# Side-chain replacements in a minibinder against Acinetobacter baumannii IF-3

Target, translation initiation factor IF-3: MKQPDRNQQQGAKSNRPAINDEIRAKEVRLVGADGEQKGIVSLNEALRAAEDADLDLVEIVANAEPPVCKIMDYNKHLFDLKQKQKDAKKKQHQVQVKEIKLRPATDVGDYQVKLRAILKFLEEGNKVKITLRFRGREMAHQQLGLAQLQKIEADVAELGVVEQAPKMEGRQMGMLLGPKKKK

Starting minibinder, 84 residues: SLLLIRLFNPKGKVTNKVVFVDNRIYLMSKYDKDGKLLKQNQYGDYDQDILDKIEDLEDEEDDEFEEWKKDHPDEPLVIILKAN

Structure prediction before any mutation:
């Protein structure tokens, strides 16, 4: 039976890149397994290069013109992800103080990676030391650093509390988060 | 080994960021023209050392990018950086 909504099916499966014969572009910007740019080549040339290396061709940026593709072992990548998930489920909890480092102008994408880690550590019952590092001329931007720490406090408010308020510690600004009460 | 791939639009804003660790995808981020995060897939667990190396590579690249862009103002740019 055909799926009822092609866009809904594509959206549910589009969280992973297209690989090999799933790639539709006629030309691609090819990045080799070693990270070397091979330039713009035909799709067939790129597929042949991946096949000759016994690897996969992976479309890492579909929205570029031409799309950017990289040669890598995608099946091994998926296998390793499954093994990591399995090992993490077996891990036994032990309360620790985790450290997460930021800068005053942390990339919004990297902020989300760090925020997810903070939330996970707090859910696990750990304390989290946030260290905001100032490099070079960033020392003039201590108010931006404080604002960043205050944003973190707001973003974690459901799972954590500030145990030590933001303060300068040499060339860093530190804040300590603890988990909210369990039970 | 770490590989950082960033794509920039002609205005010099990052539109895509892809990180590989040992030739496996670690992180993929997509941004709109104003720098807002549109989509992100995180494949690796949080690792402060990886993120620190990415920041170091980005700091080194930004100075060289400004000179390149002066010569290529209308071109989108793909920058690839490696750290061992």
């Amino acid at each position: 039976m055909k799926q009822p909504d092609r866009n809904q099916q594509q959206g549910a499966k589009s969280n992973r890149p297209a690989i090999n014969d799933e790639i539709r572009a006629k030309e691609v910007r090819l990045v080799g397994a070693d990270g070397e740019q091979k330039g713009i080549v035909s799709l067939n040339e790129a597929l042949r290069a991946a096949e000759d290396a016994d690897l996969d061709l992976v479309e890492i940026v579909a929205n570029a013109e031409p799309p950017v593709c990289k040669i890598m072992d995608y099946n091994k990548h998926l296998f390793d992800l499954k093994q990591k998930q399995k090992d993490a489920k077996k891990k036994q909890h032990q309360v620790q103080v985790k450290e997460i480092k930021l800068r005053p102008a942390t990339d919004v994408g990297d902020y989300q990676v760090k925020l997810r880690a903070i939330l996970k550590f707090l859910e696990e019952g750990n304390k989290v030391k946030i260290t905001l590092r100032f490099r070079g001329r960033e020392m003039a931007h201590q108010q931006l650093g404080l604002a960043q720490l205050q944003k973190i406090e707001a973003d974690v408010a459901e799972l954590g509390v500030v145990e030590q308020a933001p303060k300068m510690e040499g060339r860093q600004m530190g804040m300590l988060l603890g988990p909210k009460k369990k039970k | 080994s770490l590989l950082l791939i960033r794509l920039f639009n002609p205005k010099g804003k990052v539109t895509n960021k892809v990180v590989f660790v040992d030739n496996r995808i670690y992180l993929m981020s997509k941004y709109d023209k104003d720098g807002k995060l549109l989509k992100q897939n995180q494949y690796g667990d949080y690792d402060q050392d990886i993120l620190d190396k990415i920041e170091d590579l980005e700091d080194e690249e930004d100075d060289e990018f400004e000179e390149w862009k002066k010569d290529h103002p209308d071109e989108p740019l793909v920058i690839i950086l490696k750290a061992n």

The site on the target included a hydrophobic strand surface (Ile60, Val61, Met72), a helix bearing His77 and Asp80, a helix bearing Val113 and Lys114, and the loop residues Arg103 and Arg135. The binder met it with its strands, loops and first helix. All structures and binding effects were computed rather than measured, and may be mistaken.

Each step modified the template, the best design up to that point. Residues below belong to the binder unless assigned to the target.

## The central strands

In step 1, N16E+R24S+Y31F was predicted to impair binding. Asn16 had hydrogen-bonded to target Asn63, Arg24 had paired with target Asp80, and Tyr31 had hydrogen-bonded to target Asp107. The variant could not be placed reliably, and the effects of altering these polar groups could not be separated.

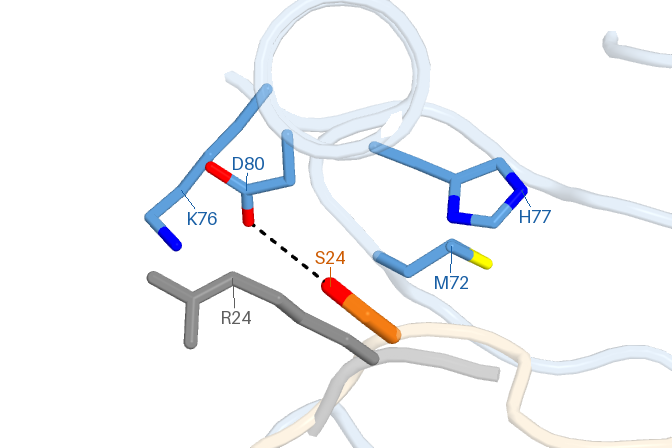
R24S near target Lys76, His77 and Asp80, with the old side chain gray, the new one orange and target residues blue. Throughout, dashed lines are the polar contacts of just the one model drawn; the text counts only contacts that most of the models share.

Predicted affinity fell with F20L+R24Y+Q42Y in step 2. Phe20 had covered target Ile60, Lys70 and Met72, while Gln42 had hydrogen-bonded to target Arg116. No dependable binding mode emerged, and no single replacement could be blamed.

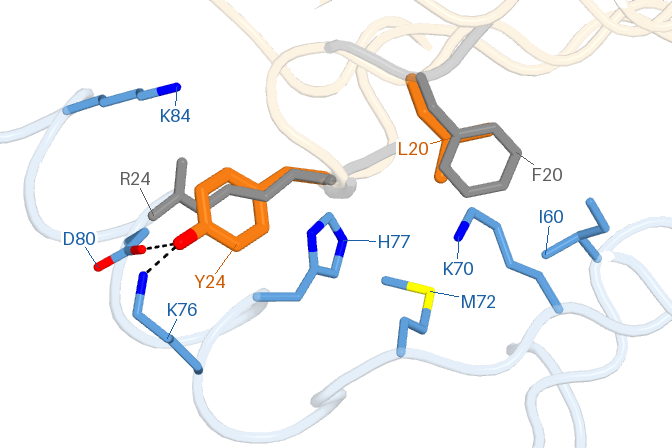
R24Y and F20L with target Ile60, Met72, His77 and Asp80.

Step 3, I25Y, left predicted binding essentially unchanged. The larger ring on strand 3 kept the contacts with target Met72 and His77 and also reached target Ile60, so the site appeared to accept the bulk without rewarding it.

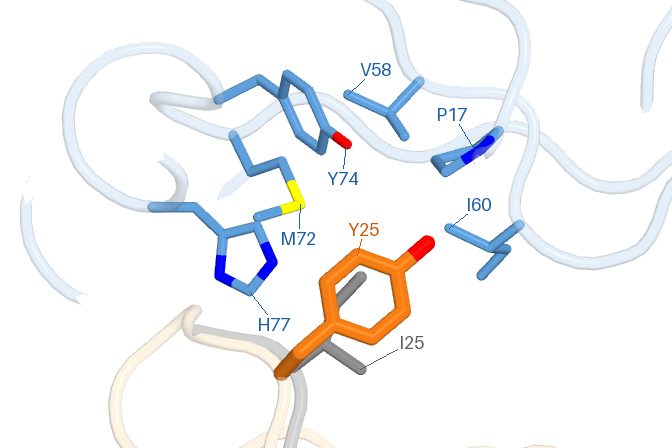
I25Y beside target Ile60, Met72 and His77.

N16D was predicted to be neutral in step 4. Aspartate, close to asparagine in shape, preserved the hydrogen bond from strand 2 to target Asn63 and the contact with target Val61, which probably explained the tolerance.

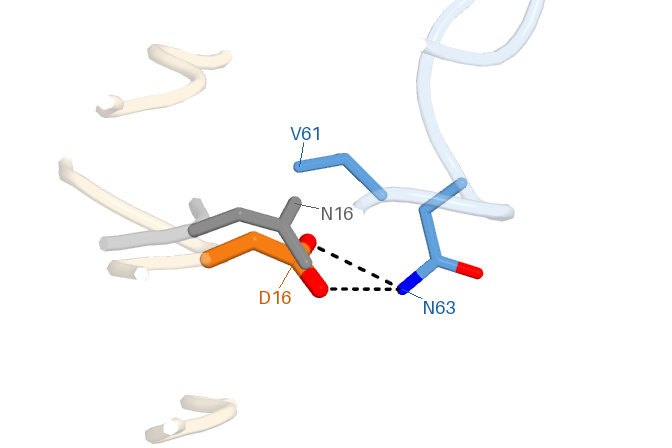
N16D with target Val61 and Asn63.

## Helix 1 and the strand and loop contacts

In step 5, D56A reduced predicted binding. Alanine removed the helix 1 carboxylate that had paired with target Arg135, and the binder's placement became uncertain. A polar side chain may suit this position beside a charged loop better than a methyl group.

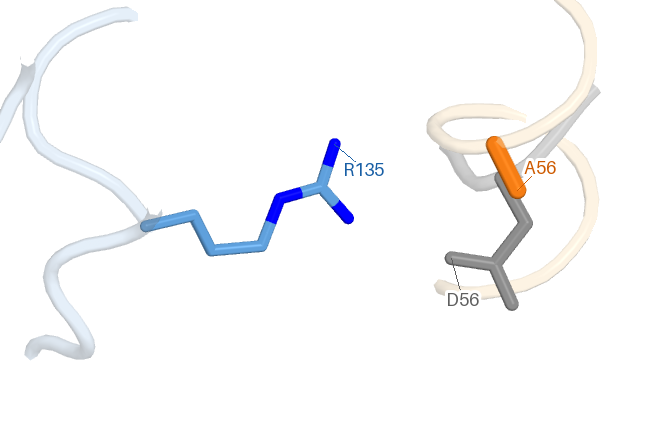
D56A and target Arg135.

Predicted affinity held steady with F20L+R24I+Q48E in step 6. Leu20 no longer reached target Ile60. Ile24 gave up a salt bridge, but escaped the like charge of target Lys76 and touched target Leu81. Glu48 paired with target Lys101 while approaching acidic target Glu99. These gains and losses may have cancelled.

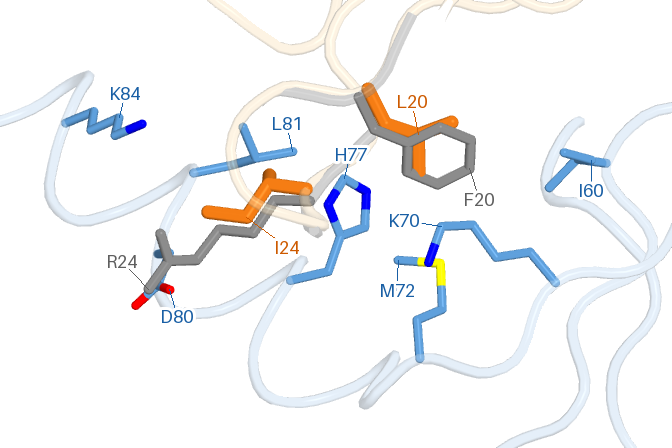
R24I and F20L with target Lys70, Met72, His77 and Leu81.

Step 7, L37S, was predicted to be deleterious. This loop leucine had rested against target Gly109 and Gln112, and without it no reliable complex was obtained. Small, polar serine probably could not supply the same packing. The starting design remained the template.

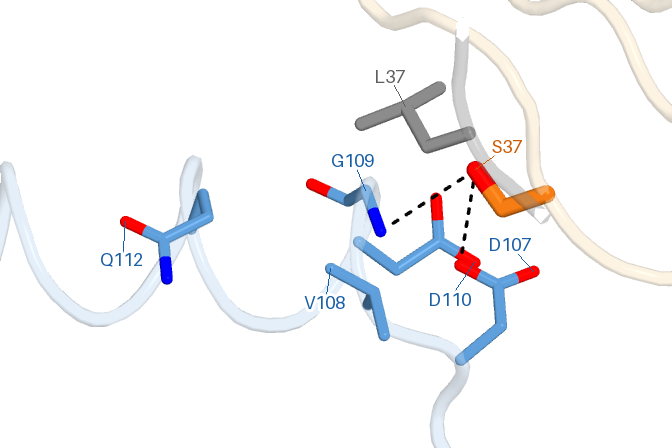
L37S near target Val108, Gly109 and Gln112.

With I25Y+K39N+L51W in step 8, predicted affinity rose sharply, and the variant became the template. Leu51 in helix 1 had touched only target Lys114, whereas Trp51 spread across target Asp110, Val113 and Lys114. Tyr25 added target Ile60 and Tyr74 to its contacts, and position 39 on strand 4 stayed peripheral. Because I25Y alone had been neutral, the broad indole lying against the target helix was a plausible source of the gain, although it was not tested separately.

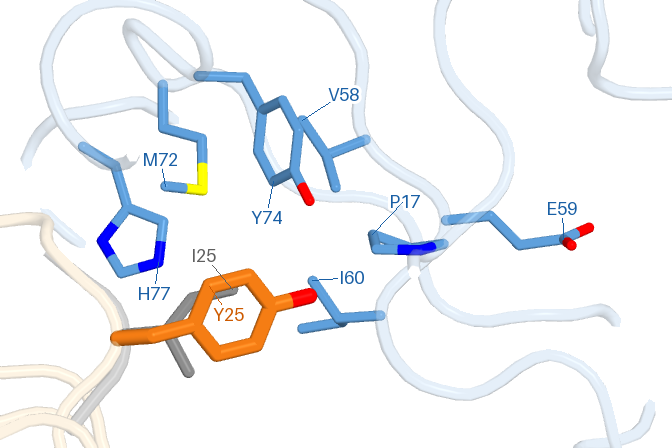
I25Y among target Ile60, Met72, Tyr74 and His77.

## The charged rim and the hydrophobic surface

E55D+D56Q+V78F made little difference to predicted binding in step 9 and was not retained. The helix lost its salt bridges from positions 55 and 56 to target Lys114 and Arg135. Loop residue Phe78 kept the contact with target Val68 and added target Arg29 and Gln37, possibly compensating.

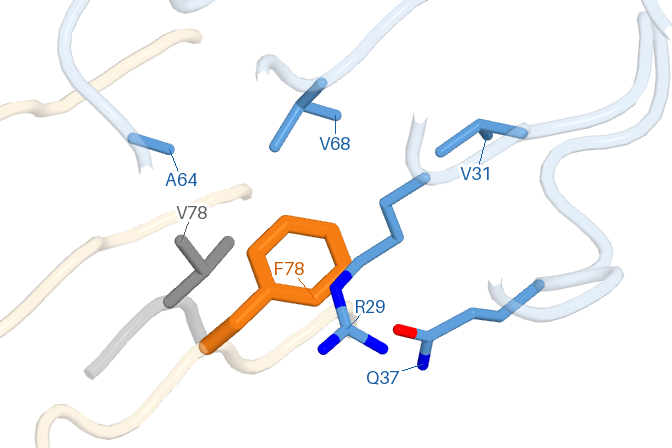
V78F with target Arg29, Gln37 and Val68.

The reversion Y25I, step 10, was predicted to be neutral. Isoleucine gave up target Ile60 and Tyr74, while Val18 and Met28 picked up contact with target Ile60. The gain in step 8 therefore did not appear to require Tyr25, which nevertheless stayed in the template.

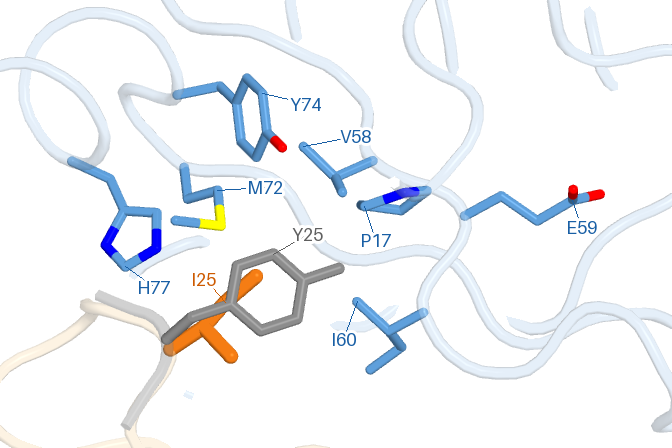
Y25I beside target Ile60, Met72, Tyr74 and His77.

In step 11, D59E left predicted binding about the same. Asp59 in helix 1 had bridged target Arg103 and Arg135. The longer glutamate engaged only the latter, which Asp56 released. Keeping a negative charge there may have sufficed, and the template was unaltered.

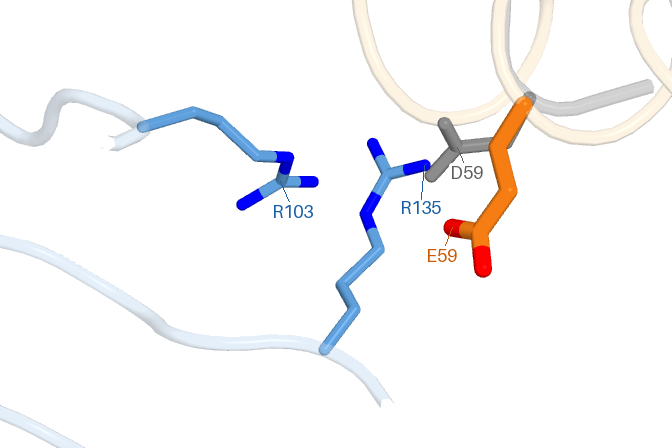
D59E with target Arg103 and Arg135.

Q48E alone was predicted to impair binding in step 12. Gln48 had contacted target Ile100 and hydrogen-bonded to the backbone of target Lys101. Glutamate lost both interactions and sat near target Glu99, costs that apparently outweighed its new salt bridge with target Lys101.

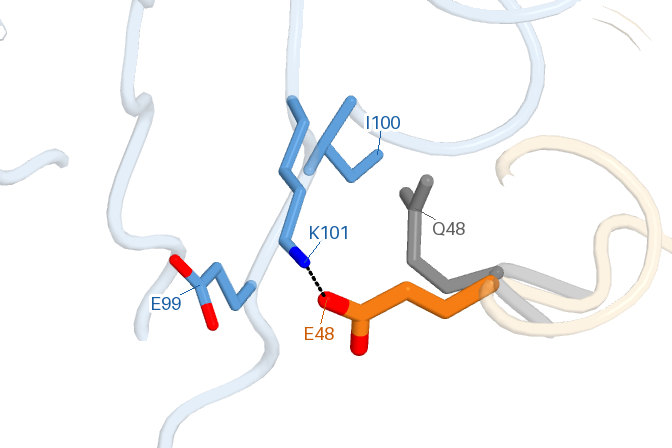
Q48E beside target Glu99, Ile100 and Lys101.

Predicted affinity fell steeply with L7F+D45A+D56Y in step 13. Leu7 on strand 1 had fitted against target Val61, Asn63 and Ala64, loop residue Asp45 had grazed target Lys120, and Asp56 had paired with target Arg135. Crowding at position 7 or the loss of acidic groups could have contributed, but the modelled complex was too uncertain to tell.

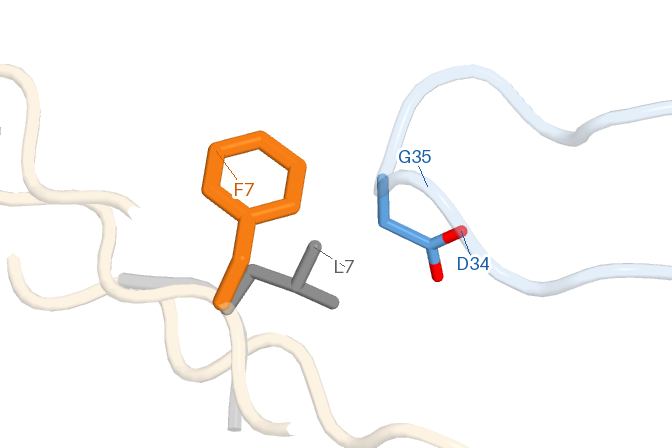
L7F near target Asp34 and Gly35, with the old binder superimposed on the new pose.

Step 14, N41E+Q48E+E55D, was predicted to be neutral and was not carried forward. Glu41 on strand 4 remained marginal, Glu48 lacked the backbone hydrogen bond, and the shorter Asp55 lost the salt bridge to target Lys114. Tyr26 and Tyr43 gained packing on the helix bearing target His77, but the contacts did not clearly explain why Q48E was tolerated here.

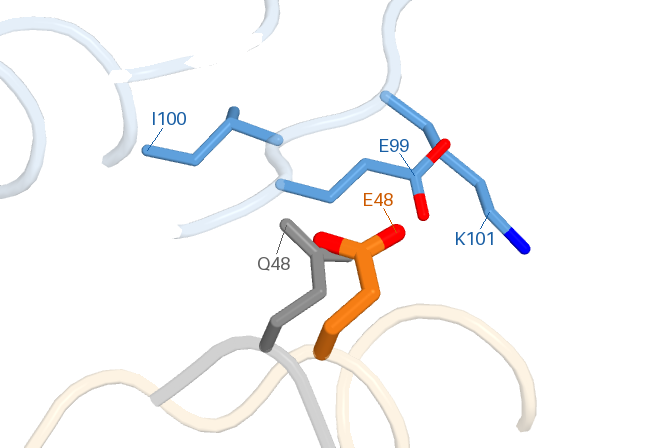
Q48E with target Glu99, Ile100 and Lys101.

## Strands 3 and 5

In step 15, R24Y slightly improved predicted binding and entered the template. Arg24 had paired with target Asp80 while lying close to positively charged target Lys76. Tyrosine instead lay against target His77, which also gained a hydrogen bond to the Tyr25 backbone. Uncharged aromatic packing may have suited this mixed-charge surface a little better.

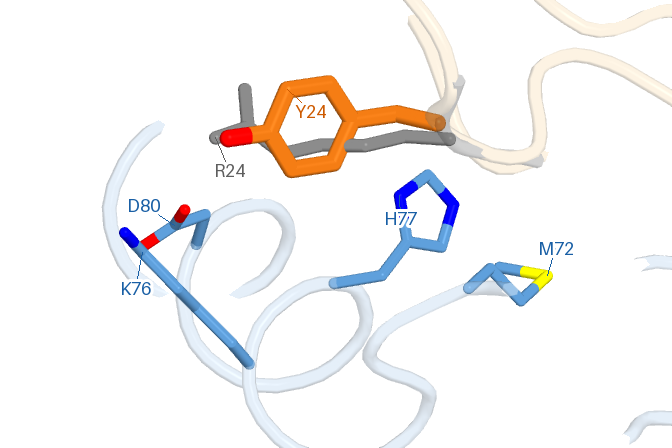
R24Y near target Lys76, His77 and Asp80.

I80W was predicted to be beneficial in step 16 and was adopted. Ile80 on strand 5 had touched target Gln37 and hydrogen-bonded to it through the backbone, whereas Trp80 made no persistent target contact. Leu7 and Asn23 also lost interactions, so the contacts did not account for the improvement.

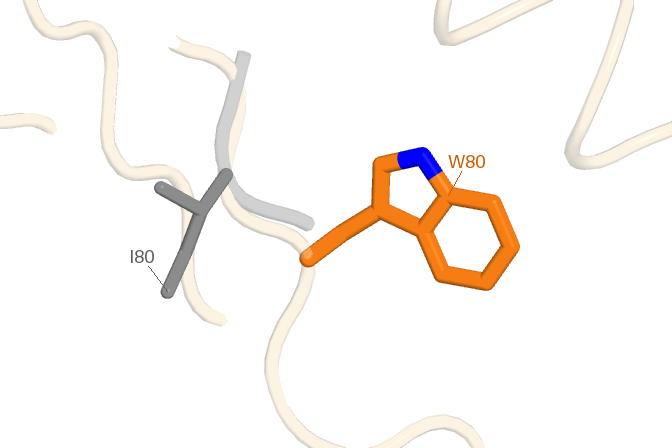
I80W with the old binder superimposed on the new pose and no target residue near enough to draw.

## The whole interface

The best design carried R24Y+I25Y+K39N+L51W+I80W, and its predicted binding was greatly improved over the start, with a confidently modelled interface.

Its sequence: SLLLIRLFNPKGKVTNKVVFVDNYYYLMSKYDKDGKLLNQNQYGDYDQDIWDKIEDLEDEEDDEFEEWKKDHPDEPLVIWLKAN

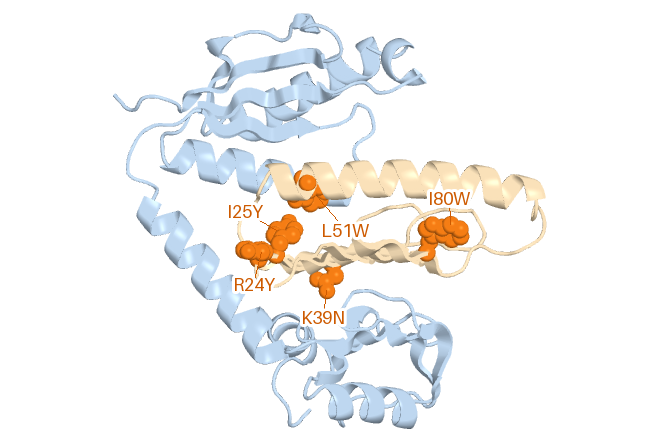
The final complex, with the target pale blue, the binder pale orange and side chains that differ from the start as orange spheres.

The predictions favored broad nonpolar coverage of the target helix from Val108 to Ala117, supplied by Leu27, Tyr31, Leu37, Tyr46 and Trp51. Leu7 and Phe20 covered the target's hydrophobic strands. Tyrosine was modestly preferred to arginine at position 24, where it lay against target Lys84 in the final model, and tryptophan was preferred at 80 for unclear reasons. Position 25 accepted isoleucine or tyrosine, 16 asparagine or aspartate, and 59 either acid.

Along helix 1, the predictions favored a neutral amide at position 48 for the backbone of target Lys101, and acidic side chains facing target Arg103 and Arg135. They disfavored serine at 37, alanine at 56 and, as a lone replacement, glutamate at 48. An added contact or salt bridge did not by itself ensure higher predicted affinity.